The target was the leucine-responsive regulatory protein from Rhodobacterales.

Target sequence: MLDVTDRRILRVFQSNPSLSMSDLAALAGTTPAVLSRRLSRLRDTYVLLGQEALIDWSSLGYSVEVSLRVALDKTQATAFEVFCAAARLVPEVTEIQSFLGRVDIRLSVIARDMAHYQSIYRNHILALPHIADIEALMHVARIKSDEVLPV

Starting minibinder sequence: SKARDIFEFLIKVAREGRFELLRQVAPWAQQRFKEAAEDMIENWDLTPEEIELLRQIIEKLEEILAEN

All structures were modeled, and the changes in binding estimated from them have not been tested in the laboratory.

The first design changed the binder's W to K at position 28, in helix 3, where the tryptophan lay against target L89, V90 and H124. Computed binding went down sharply, and the starting sequence was kept. The variant had no reliable placement on the target. A flexible, charged lysine was probably a poor substitute for a broad ring on this largely nonpolar patch.

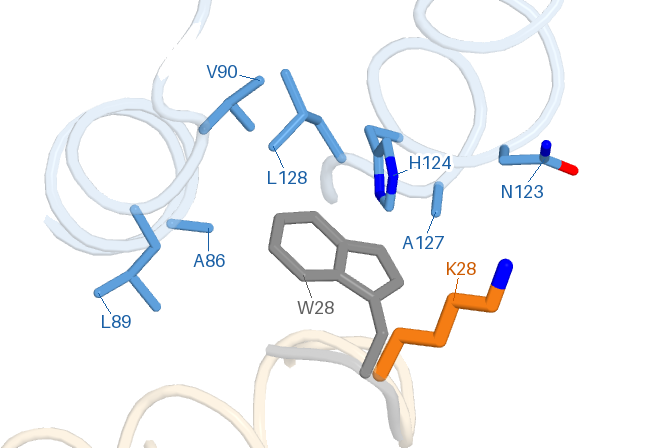
W to K at position 28 near target L89, V90 and H124, with the old side chain in gray, the new one in orange and target residues in blue. Here and below, any dashes link polar atoms that lie close in one sampled model; the text goes by what most predictions agree on, which may be fewer bonds.

Two substitutions were then made together: I to F at position 6 in helix 1, and F to I at position 33 in helix 3. Both original residues touched target L89, and F33 also met target A85. The pair was expected to hurt badly and was discarded. No convincing complex emerged. Since both positions stayed hydrophobic, the shape of the packing around L89 may have mattered, although neither substitution could be blamed alone.

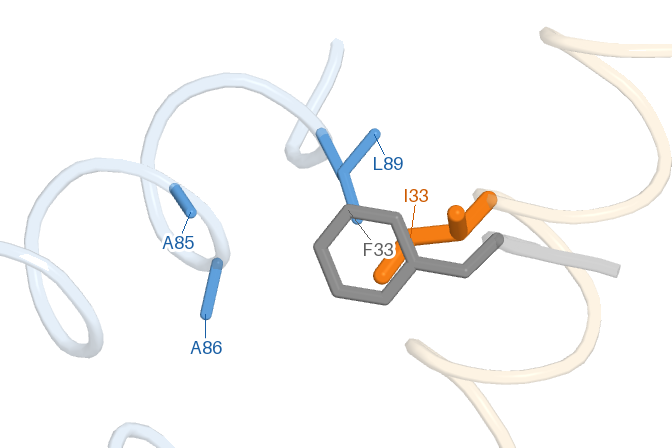
F to I at position 33, beside target A85, A86 and L89.

Next came A to Y at position 29, a helix 3 site where alanine only grazed target L89. This was expected to enhance affinity, and the variant became the best design so far. The tyrosine rested against target A86, L89, A127 and L128 and formed a hydrogen bond to the backbone of H124. Elsewhere, binder I6 gained contact with target R88, while binder V25 lost contact with target A86. The ring likely filled nonpolar space that alanine had left open, with its hydroxyl providing a polar anchor.

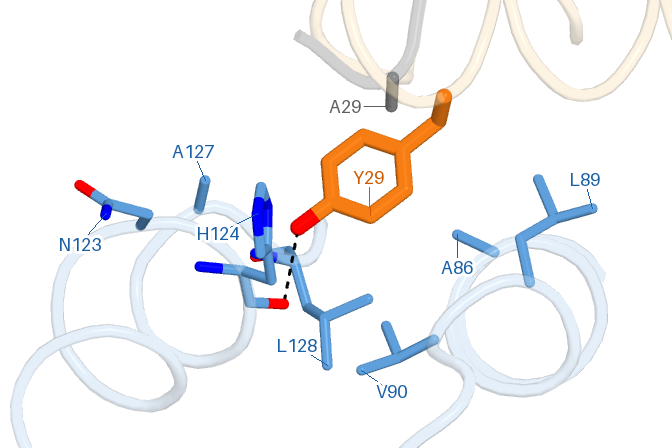
A to Y at position 29, among target A86, L89, H124, A127 and L128.

With Y29 in place, the binder received D to Y at position 5. This helix 1 aspartate had both lain against target R88 and formed a salt bridge with it. Computed binding was essentially unchanged, so D5 stayed. The tyrosine still touched R88 but could not pair with its charge, and binder Q24 lost its hydrogen bond to target Q76. Either the salt bridge contributed little or the ring's contact with arginine made up for it.

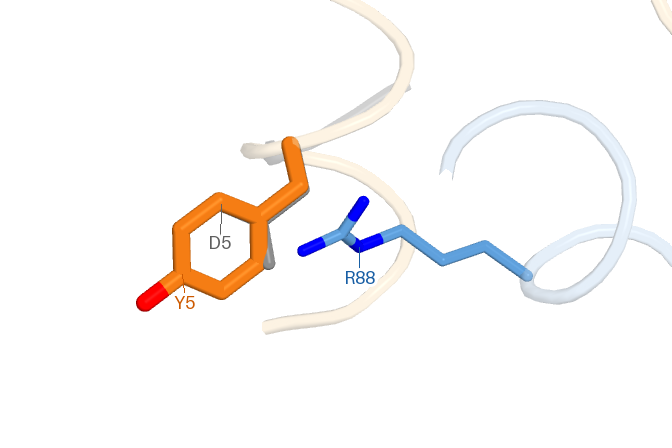
D to Y at position 5, next to target R88.

In the binder's N-terminal loop, K to E at position 2 reversed the charge of a residue that leaned on target R88. The substitution was expected to reduce affinity greatly and was not retained. The binding arrangement became uncertain. The earlier contacts did not explain this result, since a glutamate near an arginine would ordinarily seem favorable.

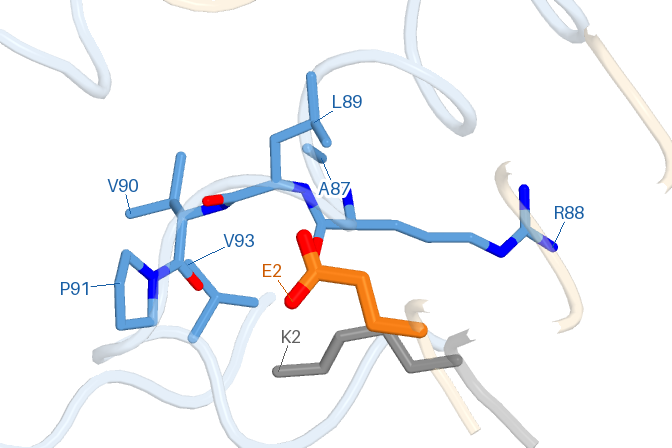
K to E at position 2, overlaid on the earlier design's pose near target A87, R88 and L89.

Another design combined Y to L at position 29 with R to Y at position 32, both in helix 3. Y29 had contacted target A86, L89, A127 and L128 and bonded to the H124 backbone, while R32 touched target L89. Computed binding fell steeply, and both substitutions were dropped. No dependable bound structure was obtained. Leucine lacks the reach and hydroxyl of tyrosine, which offered a plausible cause, but the loss of arginine may also have contributed.

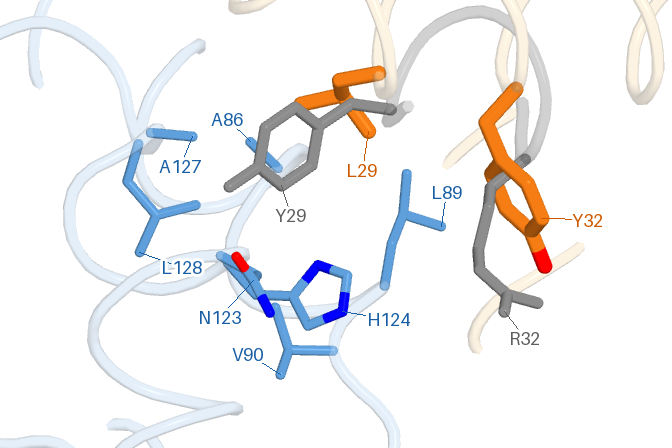
Y to L at position 29 and R to Y at position 32, with target A86, L89, H124, A127 and L128.

W to Q at position 28 was paired with F to V at position 33. The tryptophan had covered target L89, V90 and H124, and the phenylalanine target A85 and L89. A large drop in computed binding left the best design so far unchanged. The variant could not be positioned with confidence, perhaps because removing both rings stripped helix 3 of much of its nonpolar contact surface.

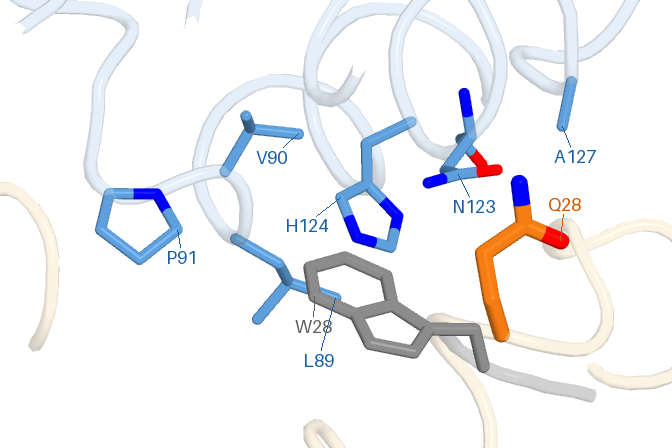
W to Q at position 28, superimposed on the earlier design's pose beside target L89, V90 and H124.

The same two aromatic residues, which flanked target L89, were next changed by W to A at position 28 and F to I at position 33. This combination was expected to hurt severely and was set aside. Its position on the target was unresolved. Both replacements were nonpolar, suggesting that hydrophobic character alone could not stand in for the size and shape of the two rings.

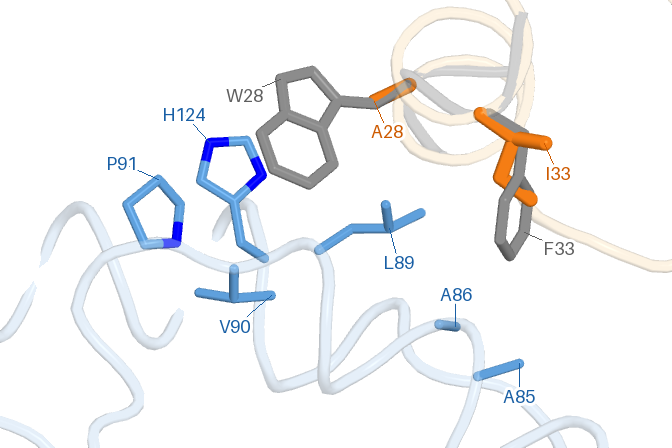
W to A at position 28 and F to I at position 33, placed on the earlier design's pose with target A85, L89, V90 and H124.

A single substitution, R to W at position 32, replaced the helix 3 arginine that lay along target L89. Computed binding went far down, and R32 was retained. The model offered no trustworthy complex. Arginine can pack through its slender aliphatic stem while keeping its charged tip in water, and a rigid, bulky indole may have been unable to fit the same space.

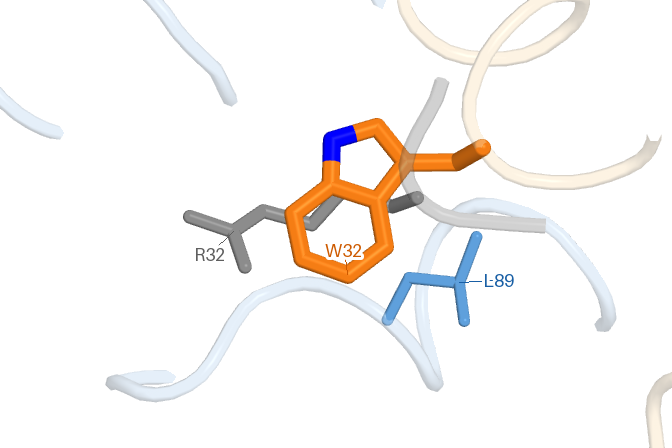
R to W at position 32, alongside target L89.

The following design carried Q to W at position 24 and R to K at position 32. In helix 2, Q24 had formed hydrogen bonds to target Q76 and H130 and touched V82, while R32 contacted target L89. Together they were expected to reduce affinity substantially, and neither was kept. No clear binding mode remained. Tryptophan may have disrupted the polar contacts at position 24, or lysine may have imitated arginine poorly despite sharing its charge.

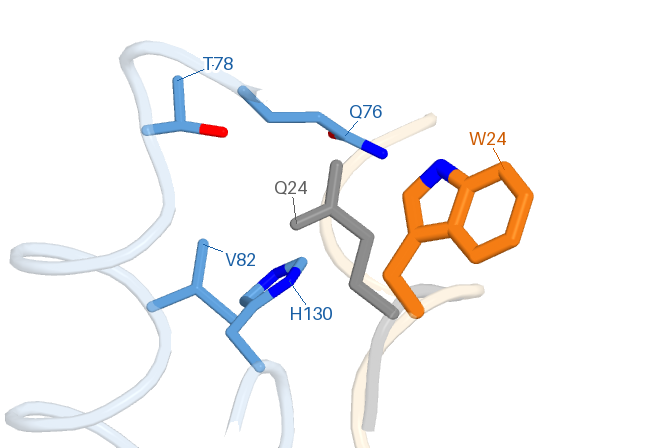
Q to W at position 24, overlaid on the earlier design's pose among target Q76, T78, V82 and H130.

L to G at position 21 was introduced with Y to D at position 29. The helix 2 leucine had met target T78 and V82, and the tyrosine had occupied the patch formed by target A86, L89, A127 and L128 while bonding to the H124 backbone. Computed binding dropped heavily, so the design was abandoned. Its contacts could not be assigned reliably. Glycine removes packing and tends to loosen helices, and aspartate is costly to bury among nonpolar groups, so either could have been responsible.

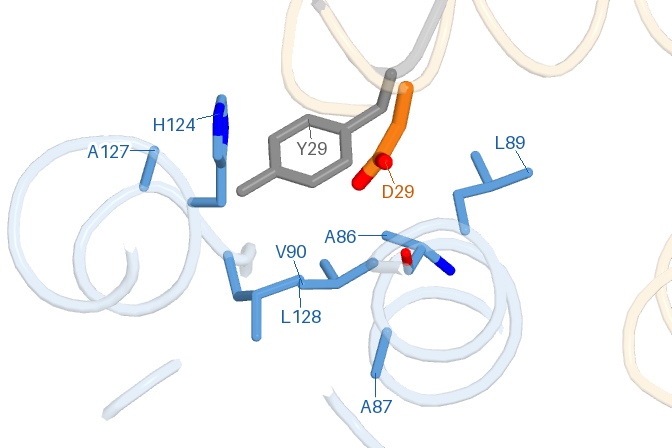
Y to D at position 29, set on the earlier design's pose with target A86, L89, H124, A127 and L128.

The next pair was R to K at position 18 and W to Y at position 28. From a binder loop, R18 had formed a salt bridge with target E81, while W28 sat against target L89, V90 and H124. The changes were expected to hurt considerably and were not adopted. K18 made no lasting contact, and Y28 reached only H124, although binder Y29 gained target V90 and binder F33 gained target A86. The shorter reach of one or both replacements probably outweighed those gains.

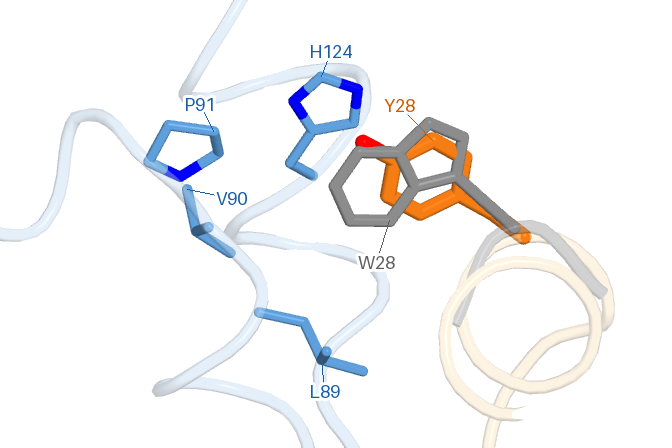
W to Y at position 28, near target L89, V90, P91 and H124.

D to P at position 5 was then combined with Q to E at position 24. D5 had packed and paired its charge with target R88, and Q24 had bonded to target Q76 and H130 while touching V82. Computed binding went up, making this the best design so far. P5 still touched R88, though binder K2 no longer did. E24 kept the contacts with H130 and V82 and formed a hydrogen bond to target T78 in place of Q76. Proline may have suited the start of helix 1, and glutamate may have been a better hydrogen bond acceptor, but their effects were not separated.

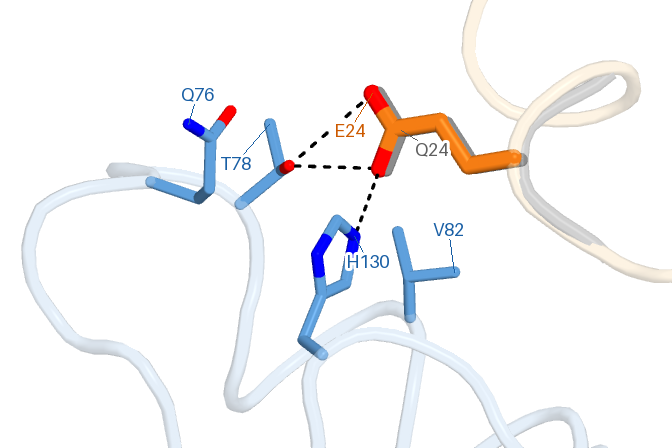
Q to E at position 24, with target Q76, T78, V82 and H130.

On that background, two loop residues were changed: A to D at position 3 and V to Y at position 25. A3 had no stable partner, and V25 touched target P129. The pair was expected to help, and both substitutions were carried forward. D3 formed a salt bridge with target R88, while Y25 spanned target V82, A86 and P129 and formed a hydrogen bond to the V82 backbone. New packing also appeared between binder K12, Y29 and F33 and target E81, V90 and A86, respectively. Binder R18 lost its salt bridge to E81, and binder E24 lost contact with target T78 and V82. The benefit could have come from the new charge pair, the anchored ring or both.

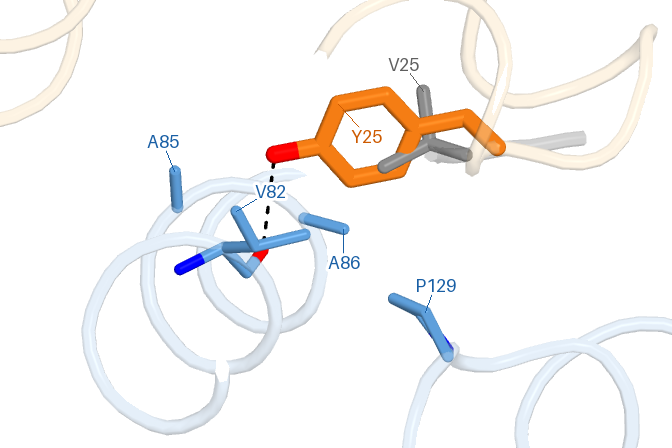
V to Y at position 25, beside target V82, A85, A86 and P129.

K to Y at position 12 was tried together with W to T at position 28. In helix 1, K12 had rested on target E81 and formed a salt bridge with it, while W28 now contacted target V90 and H124. The design was expected to reduce affinity markedly and was rejected. Neither new residue held a consistent contact, and binder F9 also lost touch with E81. Tyrosine could not supply the positive charge, and threonine was probably too short to reach the tryptophan's partners, though the cost of each was unknown.

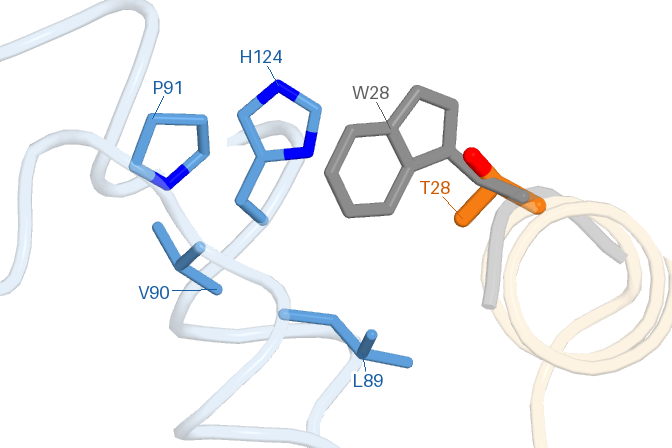
W to T at position 28, shown with target L89, V90, P91 and H124.

A further design joined Y to K at position 25 with F to Q at position 33. Y25 had covered target V82, A86 and P129 and bonded to the V82 backbone, and F33 had lain over target A85, A86 and L89. Computed binding went down by a wide margin, so both rings were retained. No credible placement was found. Flexible polar side chains were likely a poor match for this nonpolar surface at one or both sites.

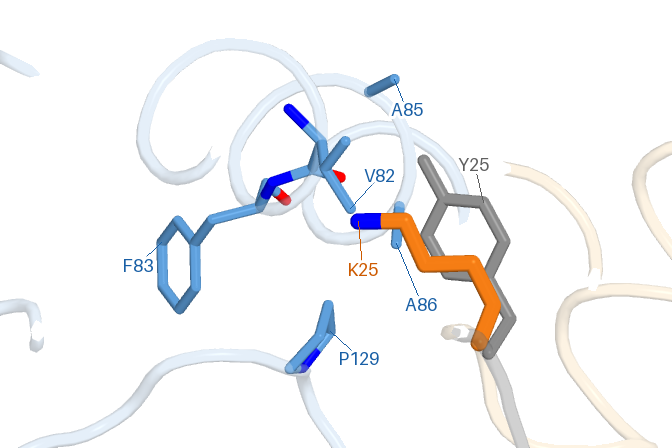
Y to K at position 25, superimposed on the earlier design's pose near target V82, A86 and P129.

L to N at position 21 was accompanied by A to V at position 26. The leucine had touched target T78 and V82, whereas the loop alanine only brushed target A127. Affinity was expected to stay about the same, and the best design so far was kept. N21 retained only V82, and V26 settled against A127. Binder R18 gained contact with target T78, while binder Y29 lost its packing against target H124. Small gains and losses may have canceled, or both sites may have tolerated these changes.

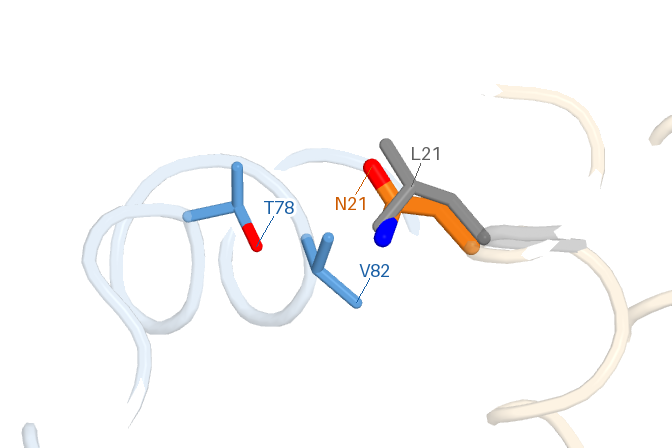
L to N at position 21, next to target T78 and V82.

The best design overall combined A to D at position 3, D to P at position 5, Q to E at position 24, V to Y at position 25 and A to Y at position 29. Its computed binding was far above that of the starting minibinder, and its interface was predicted with confidence.

Final sequence: SKDRPIFEFLIKVAREGRFELLREYAPWYQQRFKEAAEDMIENWDLTPEEIELLRQIIEKLEEILAEN

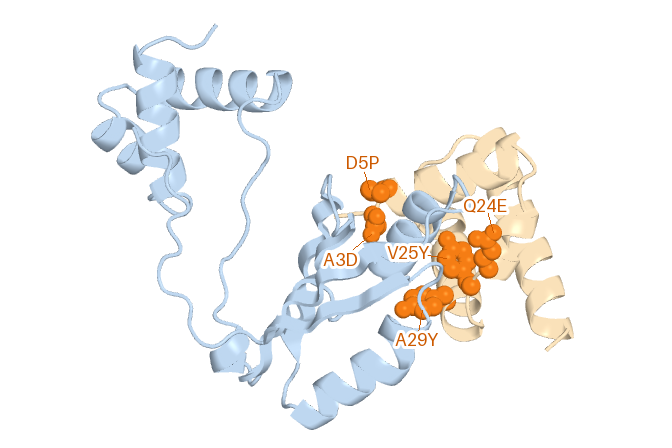
The whole final complex, with the target in pale blue, the binder in pale orange and side chains that differ from the start as orange spheres.

The predictions favored a binder that covered the target's nonpolar surface around V82, A85, A86, L89 and V90 with aromatic side chains: tryptophan at position 28, phenylalanine at 33, and tyrosines at 25 and 29 that also formed hydrogen bonds to the target backbone. Single substitutions supported W28 and Y29, whereas the evidence for Y25 and F33 came only from pairs. Binder I6, F9 and L21 extended the packing, and R32 both touched target L89 and bonded to its backbone. Around this core, the favored design placed acidic D3 and compact P5 by target R88, basic K12 by target E81, and a hydrogen bond acceptor, E24, by target H130.

The predictions argued against lysine at binder position 28, tryptophan at 32 and glutamate at 2, each of which was costly on its own. More broadly, every design that gave up W28, Y25, Y29, F33 or R32 had much lower computed binding, even when the replacements were chemically similar.